# Recognizing a nonpolar patch on an HNH domain-containing protein

The site on this HNH domain-containing protein poses a mixed chemical problem. Methionine, leucine and aromatic side chains form a nonpolar surface, bordered by charged residues and exposed loop backbone. A partner must cover the former without stripping water from the latter and offering nothing in return.

Target sequence: MPGIVTEYNNICIFCGKPTNIEHHLIYGNGRRKLADEDGLIVPCCADCHTLGRNTEKIHGNPKAEKMSKMMGQLAYEAYIGNRENFRRRYGESYL

Starting minibinder, 91 residues: DRRAFQLFAAFVIGFARIILYVLRVEEDGEEHLSDDELLEKALDRFDDFMEKEFERITRDAGDEEKEELREIEERTFEELEEAARRALRLA

Predicted complex (target, then binder):
């Protein structure tokens, strides 16, 4: 089932390749579970998710990790609650 | 509502493409851009994408709705620009 970010769950949001893998936009310190509950999930192919030569960087690239969390907050504020609600639930604001 | 949803979806997709652009430049090592140069290029690409998406989303909207969506687009872009600067400089 797709999250709240896209109407689809079978095409990588980053590169457009077919996928059945999900990337939780916000993670660390127990926050992955919150993102799961809130539907802050995007489809992401293995290459972009783990970044083989290219894909490990989302989970090992500080710039990509911060931008992923900003995407999660953007989606939260569009559909769920305001910035103060987000800060209270996730412990900080990434925007 | 439906147009606002489309606008926020466009922001998410555009931002994902900027992430991919940044990753590809770093991986290839073919362009040795400073962080400021990379940010400027990424934001230019994002602005171009959002302008096209805004026109597509709002072409049939009434004047009042289009103005409301423009305010949302401008505010959101400014916030994402500031956040992207932090992410690229503090990473």
């Amino acid at each position: 089932m797709p999250g709240i970010v896209t109407e689809y769950n079978n095409i990588c949001i980053f590169c457009g390749k077919p996928t059945n893998i999900e990337h939780h936009l916000i993670y660390g310190n127990g926050r992955r579970k919150l993102a799961d509950e809130d539907g802050l999930i995007v489809p992401c192919c293995a290459d972009c998710h783990t970044l083989g030569r290219n894909t490990e960087k989302i989970h090992g690239n500080p710039k990509a990790e911060k931008m992923s969390k900003m995407m999660g907050q953007l989606a939260y504020e569009a559909y769920i609650g305001n910035r103060e609600n987000f800060r209270r639930r996730y412990g900080e604001s990434y925007l | 509502d439906r147009r606002a949803f489309q606008l926020f979806a466009a922001f998410v997709i555009g931002f994902a493409r900027i992430i991919l652009y940044v990753l590809r430049v770093e991986e290839d090592g073919e362009e040795h851009l400073s962080d400021d140069e990379l940010l400027e290029k990424a934001l230019d690409r994002f602005d171009d994408f959002m302008e096209k998406e805004f026109e597509r989303i709002t072409r049939d909207a009434g004047d009042e709705e289009k103005e409301e969506l423009r305010e949302i687009e401008e505010r959101t872009f400014e916030e994402l620009e500031e956040a992207a600067r932090r992410a690229l400089r503090l990473a």

All structures here are computed rather than measured, as is every verdict on whether a substitution strengthens, weakens or maintains binding. Each candidate is built from the baseline, the best design so far, and its substitutions are kept only if it improves on that design.

## The nonpolar centre and its lysine border

Initially, binder helix 1 lays Val12, Phe15, Ala16 and Ile19 across the nonpolar surface, while helix 3 approaches target Lys63 and Lys66.

The first candidate, p.Val12Thr + p.Leu88Arg, is predicted to be harmful. In the baseline, binder Val12 touches target Val5 and Leu74, and binder Leu88 meets target Lys63. The candidate has no reliable bound arrangement. Arginine may repel the lysine, but neither substitution is tested alone.

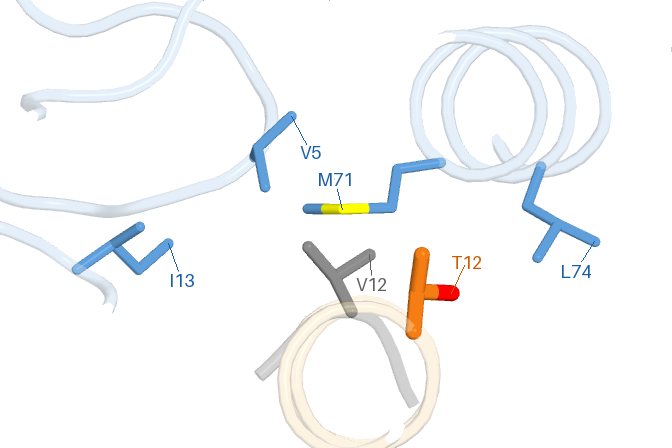
Binder p.Val12Thr, with the old side chain gray, the new one orange, and target Val5, Ile13, Met71 and Leu74 blue. The close-ups each come from a single predicted structure, whose polar contacts are dashed; the text goes by what most predictions agree on, which may be fewer bonds.

With p.Arg86His + p.Leu88Asn, the modelled interaction stays about the same. Binder position 86 loses its hydrogen bond to the backbone of target Leu95, while position 88 trades packing against target Lys63 for a hydrogen bond. Gain and loss may cancel.

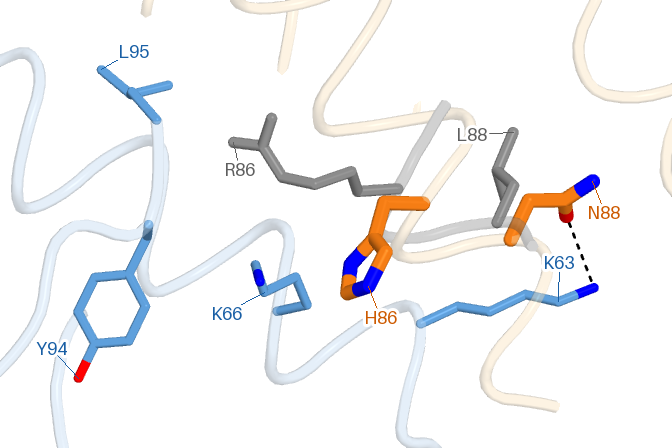
Binder p.Arg86His + p.Leu88Asn with target Lys63, Lys66, Tyr94 and Leu95.

The pair p.Ile19Val + p.Ala84Arg weakens the modelled interaction, and the binder can no longer be placed with confidence. Its Ile19 had reached target Phe14, Ala64, Met67 and Met71. Valine may underfill that space, or arginine may sit poorly beside target Met70.

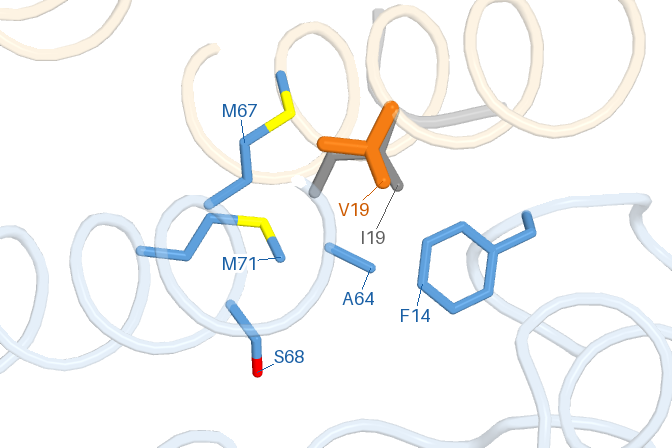
Binder p.Ile19Val among target Phe14, Ala64, Met67 and Met71.

## The N-terminal loop and the Met70 flank

Introducing p.Phe5Leu + p.Ala9Ile is predicted to be harmless, though no gain. Binder Leu5 keeps the contact with target Tyr79 but loses Glu7, and binder Ile9 only grazes target Val5 and Tyr79 despite its added bulk.

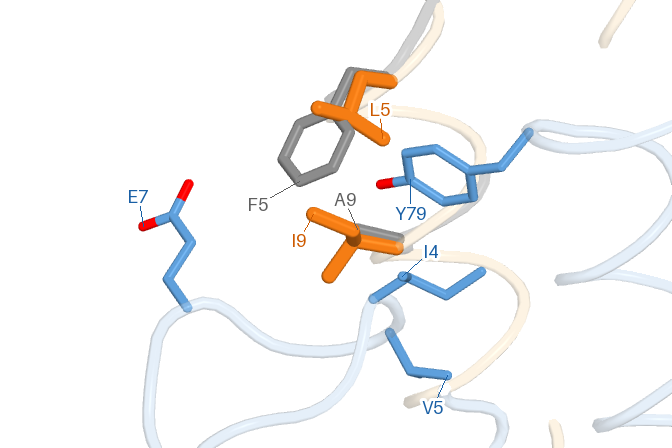
Binder p.Phe5Leu + p.Ala9Ile near target Val5, Glu7 and Tyr79.

On its own, p.Ala87Leu leaves predicted binding essentially unchanged. The longer side chain rests on target Met70 instead of Lys66, a reasonable nonpolar match, but contacts with target Leu74 and Cys15 lapse elsewhere.

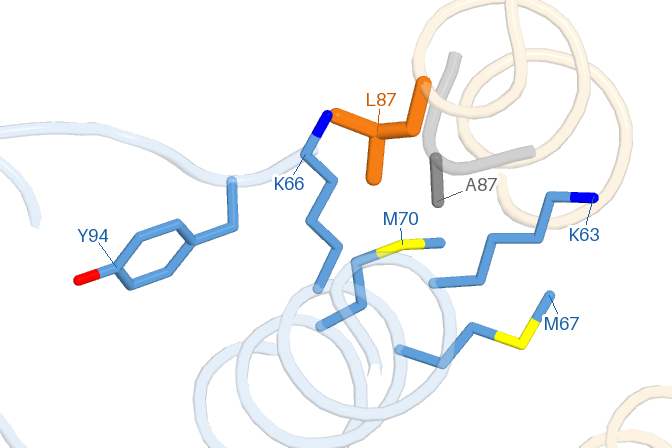
Binder p.Ala87Leu beside target Lys66, Met67 and Met70.

Under p.Ala9Glu + p.Ala87Leu, the modelled interaction gets stronger, and this becomes the baseline. Binder Leu87 again meets target Met70. Where alanine hardly reached the target, binder Glu9 hydrogen-bonds to target Thr6 and the Glu7 backbone, and binder Arg2 gains a salt bridge to that Glu7. Since leucine alone was neutral, the carboxylate probably makes the difference by satisfying the loop's exposed donors.

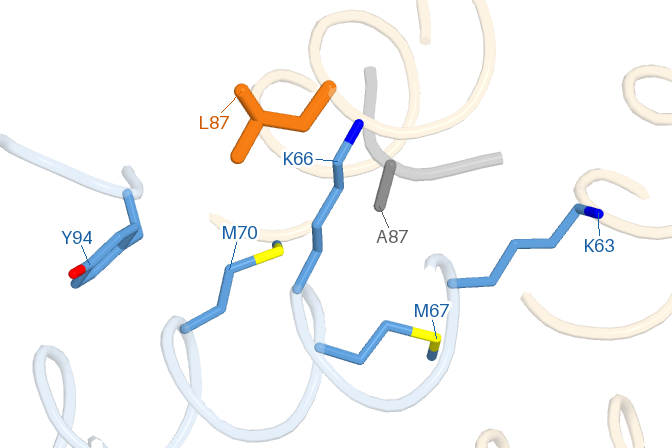
Binder p.Ala87Leu with target Lys63, Lys66, Met67, Met70 and Tyr94.

## Along helix 1

The candidate p.Val12Arg + p.Lys52Arg is predicted to be very harmful and yields no dependable complex. Binder Lys52 had no lasting target contact, whereas Val12 lay against target Val5. A long, charged side chain in that nonpolar space is the likelier cause.

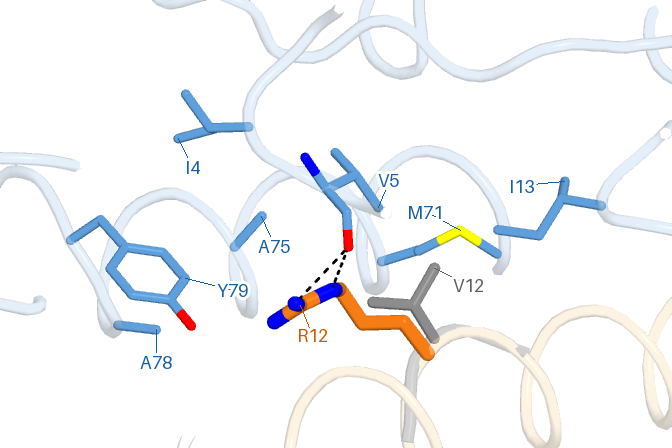
Binder p.Val12Arg amid target Val5, Ile13, Met71 and Tyr79.

Adding a hydroxyl through p.Phe8Tyr is predicted to be harmless, without benefit. The ring keeps target Leu74 and Ala78 and adds Tyr79, while binder Phe11 loses target Leu74.

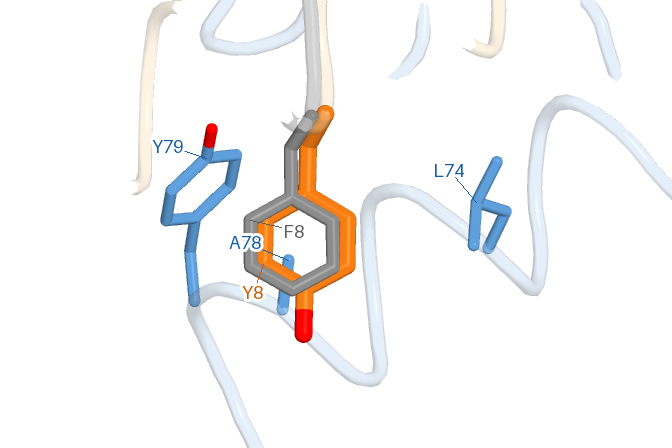
Binder p.Phe8Tyr against target Leu74, Ala78 and Tyr79.

After p.Val25Ala, the modelled interaction holds roughly steady. Neither side chain engages the target consistently, so trimming this position apparently costs little.

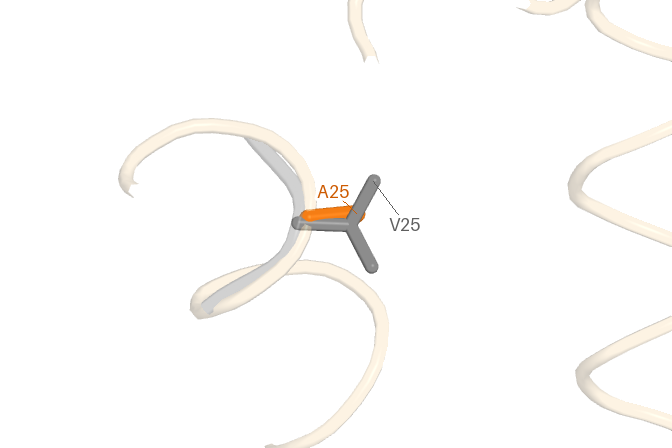
Binder p.Val25Ala, with no target residue close enough to draw.

## The charged rim

Together, p.Glu27His + p.Leu88Tyr are predicted to be helpful, and both enter the baseline. Binder Glu27 had a salt bridge to target Arg53 but lay near the like-charged Glu56; histidine has neither interaction. Binder Tyr88 covers target Lys63 and Met67, as leucine did, and binder Thr76 gains target Leu74. Relieved repulsion or the broader ring could be responsible.

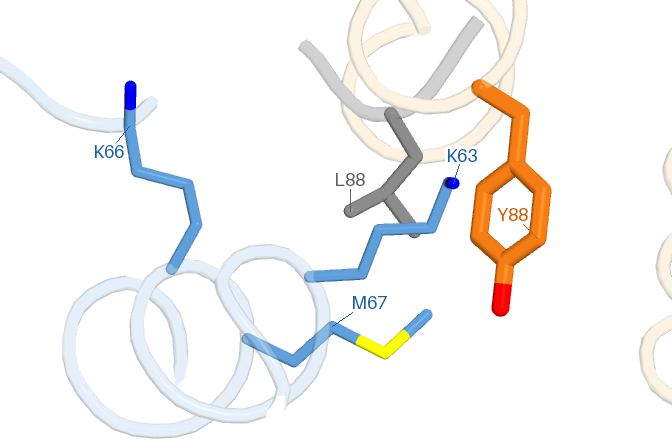
Binder p.Leu88Tyr beside target Lys63, Lys66 and Met67.

## The central face and its adjoining loop

The modelled interaction gets much weaker with p.Phe5Arg + p.Phe8Gly + p.Val12Leu + p.Ala16Gly. Binder Leu12 reaches more of the target, but Arg5 retains only target Tyr79, the glycines surrender most of their predecessors' packing, and binder Glu9 loses its bond to target Thr6. Glycine may also destabilize the helix.

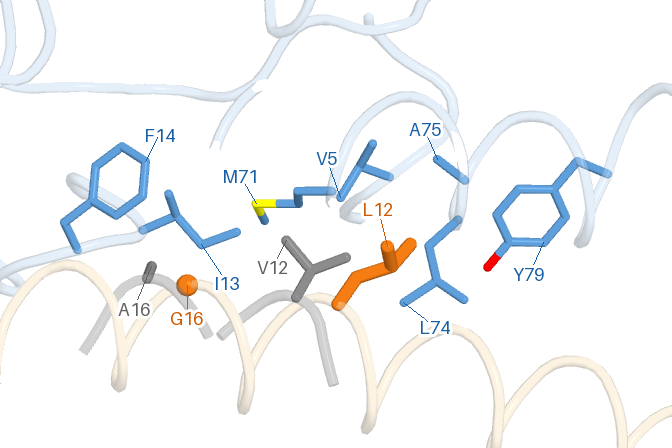
Binder p.Val12Leu + p.Ala16Gly among target Val5, Phe14, Met71 and Leu74.

The single substitution p.Ala84Phe is predicted to be harmful. Alanine only brushed target Met70, while phenylalanine presses against target Met67. That added contact does not explain the decline, although crowding is possible.

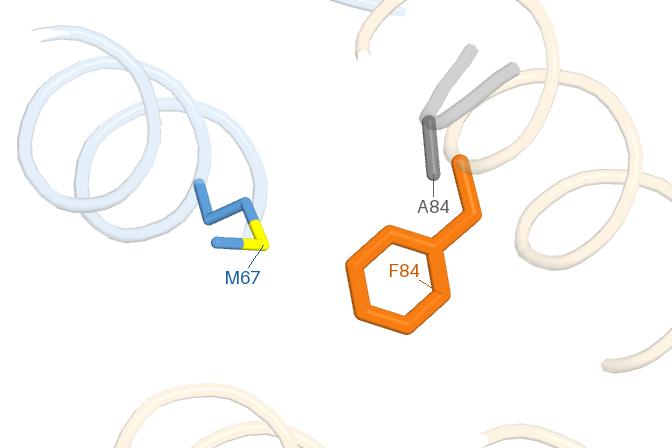
Binder p.Ala84Phe next to target Met67.

Combining p.Glu9Ala + p.Ala16Asp + p.Ala83Asn + p.Tyr88His greatly weakens the modelled interaction, leaving no trustworthy placement. The binder loses its loop-binding carboxylate, puts a charge where Ala16 met target Phe14 and Met71, and puts an amide where its Ala83 met target Met70 and Leu95. Burying polar groups is costly, but individual contributions cannot be separated.

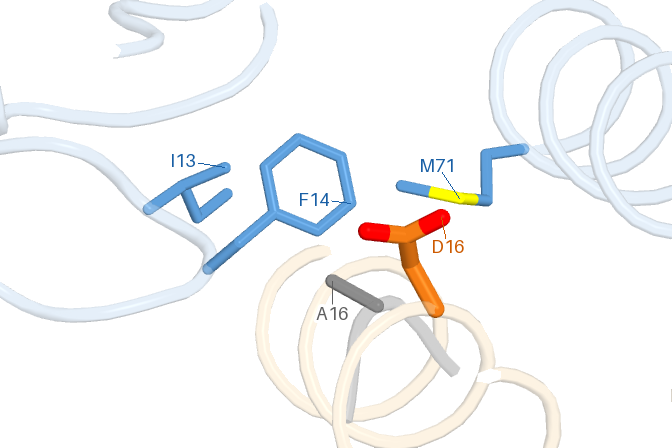
Binder p.Ala16Asp, laid onto the earlier design's pose, with target Ile13, Phe14 and Met71.

With p.Phe5Val, the modelled interaction gets weaker. The ring had spanned target Val5, Thr6, Glu7 and Tyr79; valine reaches only Tyr79. Binder Glu9 also loses target Thr6, suggesting that the ring supports the neighbouring hydrogen bond.

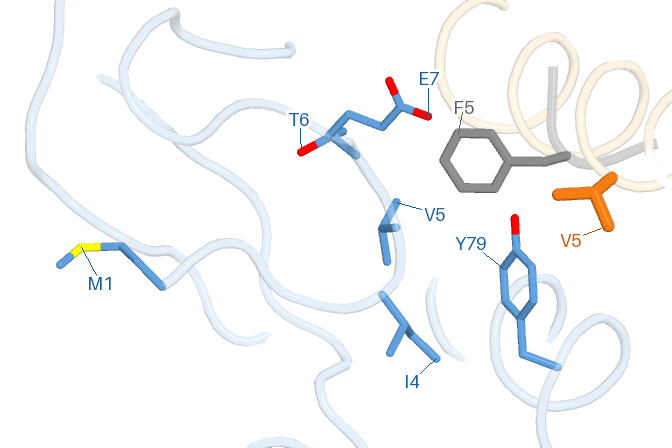
Binder p.Phe5Val near target Val5, Thr6, Glu7 and Tyr79.

The substitution p.Val12Ser is predicted to be very helpful and joins the baseline. Valine rested on target Val5, whereas serine just skims target Val5, Ile13, Met71 and Leu74. These contacts do not account for so large a gain. Perhaps a smaller residue lets the helix settle, consistent with the poor showing of candidates carrying threonine, leucine or arginine here.

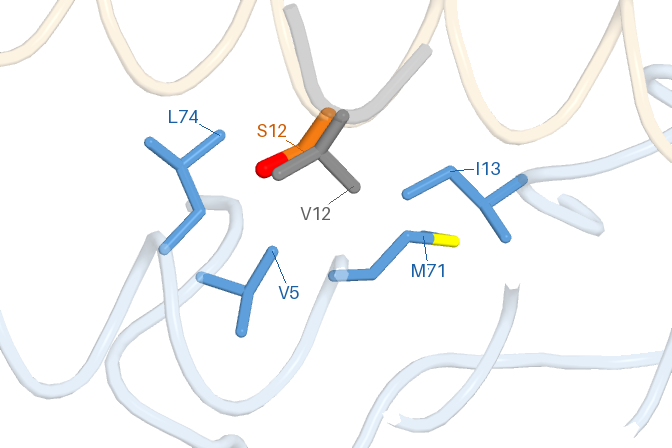
Binder p.Val12Ser among target Val5, Ile13, Met71 and Leu74.

For p.Phe8Tyr + p.Leu20Met + p.Ala84Val + p.Ala91Asn, the modelled interaction gets stronger, and all are carried forward. Binder Tyr8 adds target Tyr79, and binder Met20 keeps target Phe14 but releases Cys15. Position 84 still only grazes target Met70, and position 91 remains unengaged. Binder Thr76 and Arg86 recover contacts with target Leu74 and Leu95. No single substitution can be credited, and tyrosine alone was neutral earlier.

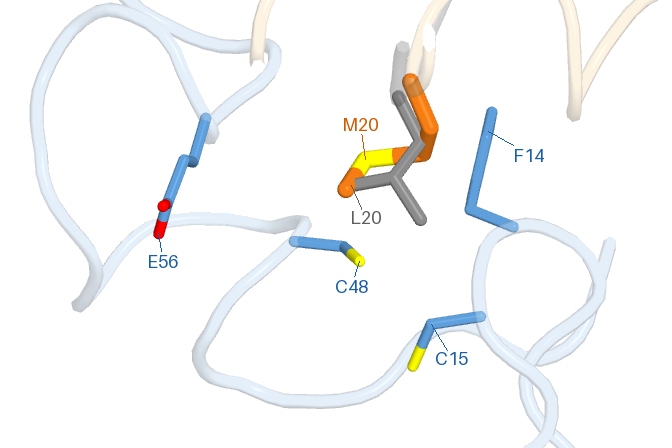
Binder p.Leu20Met with target Phe14, Cys15, Cys48 and Glu56.

The candidate p.Glu9Val is predicted to be very harmful. Valine cannot reproduce the hydrogen bonds to target Thr6 and Glu7 and scarcely reaches target Val5, while binder Phe5 loses part of its hold on the loop. This supports a polar anchoring role for glutamate.

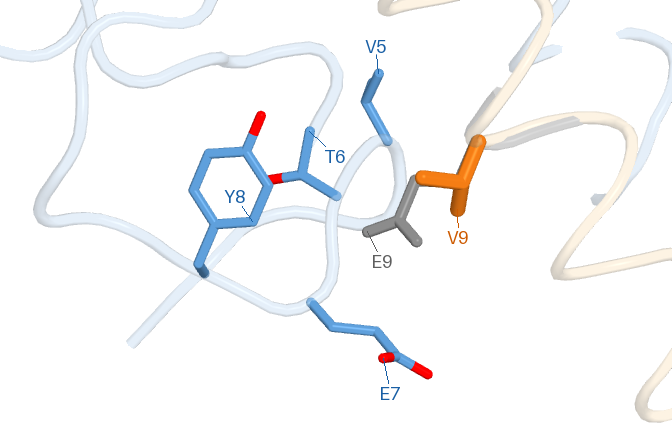
Binder p.Glu9Val beside target Val5, Thr6, Glu7 and Tyr8.

## The whole interface

The best design, predicted to bind far better than the start, carries p.Phe8Tyr + p.Ala9Glu + p.Val12Ser + p.Leu20Met + p.Glu27His + p.Ala84Val + p.Ala87Leu + p.Leu88Tyr + p.Ala91Asn.

Final sequence: DRRAFQLYEAFSIGFARIIMYVLRVEHDGEEHLSDDELLEKALDRFDDFMEKEFERITRDAGDEEKEELREIEERTFEELEEAVRRLYRLN

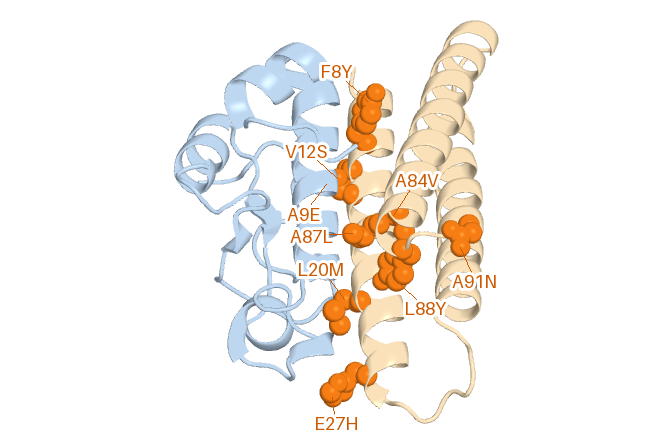
The final complex, with the target pale blue, the binder pale orange, and side chains that differ from the start as orange spheres.

The predictions most clearly favor three binder features: glutamate at 9 to hydrogen-bond with the target's N-terminal loop, phenylalanine at 5 beside it, and a small serine at 12. Binder Phe15, Ala16, Ala83 and Leu87 supply nonpolar cover for the target's methionines, with aromatic rings at 8 and 88, although their separate contributions are less certain. At the rim, binder Asp28 and Glu79 pair with target Arg53 and Arg83.

The predictions disfavor valine at binder position 5 or 9 and a bulky ring at 84. More tentatively, because the evidence comes from combined substitutions, they argue against charge at 12 or 16 and glycine along the contact face of helix 1.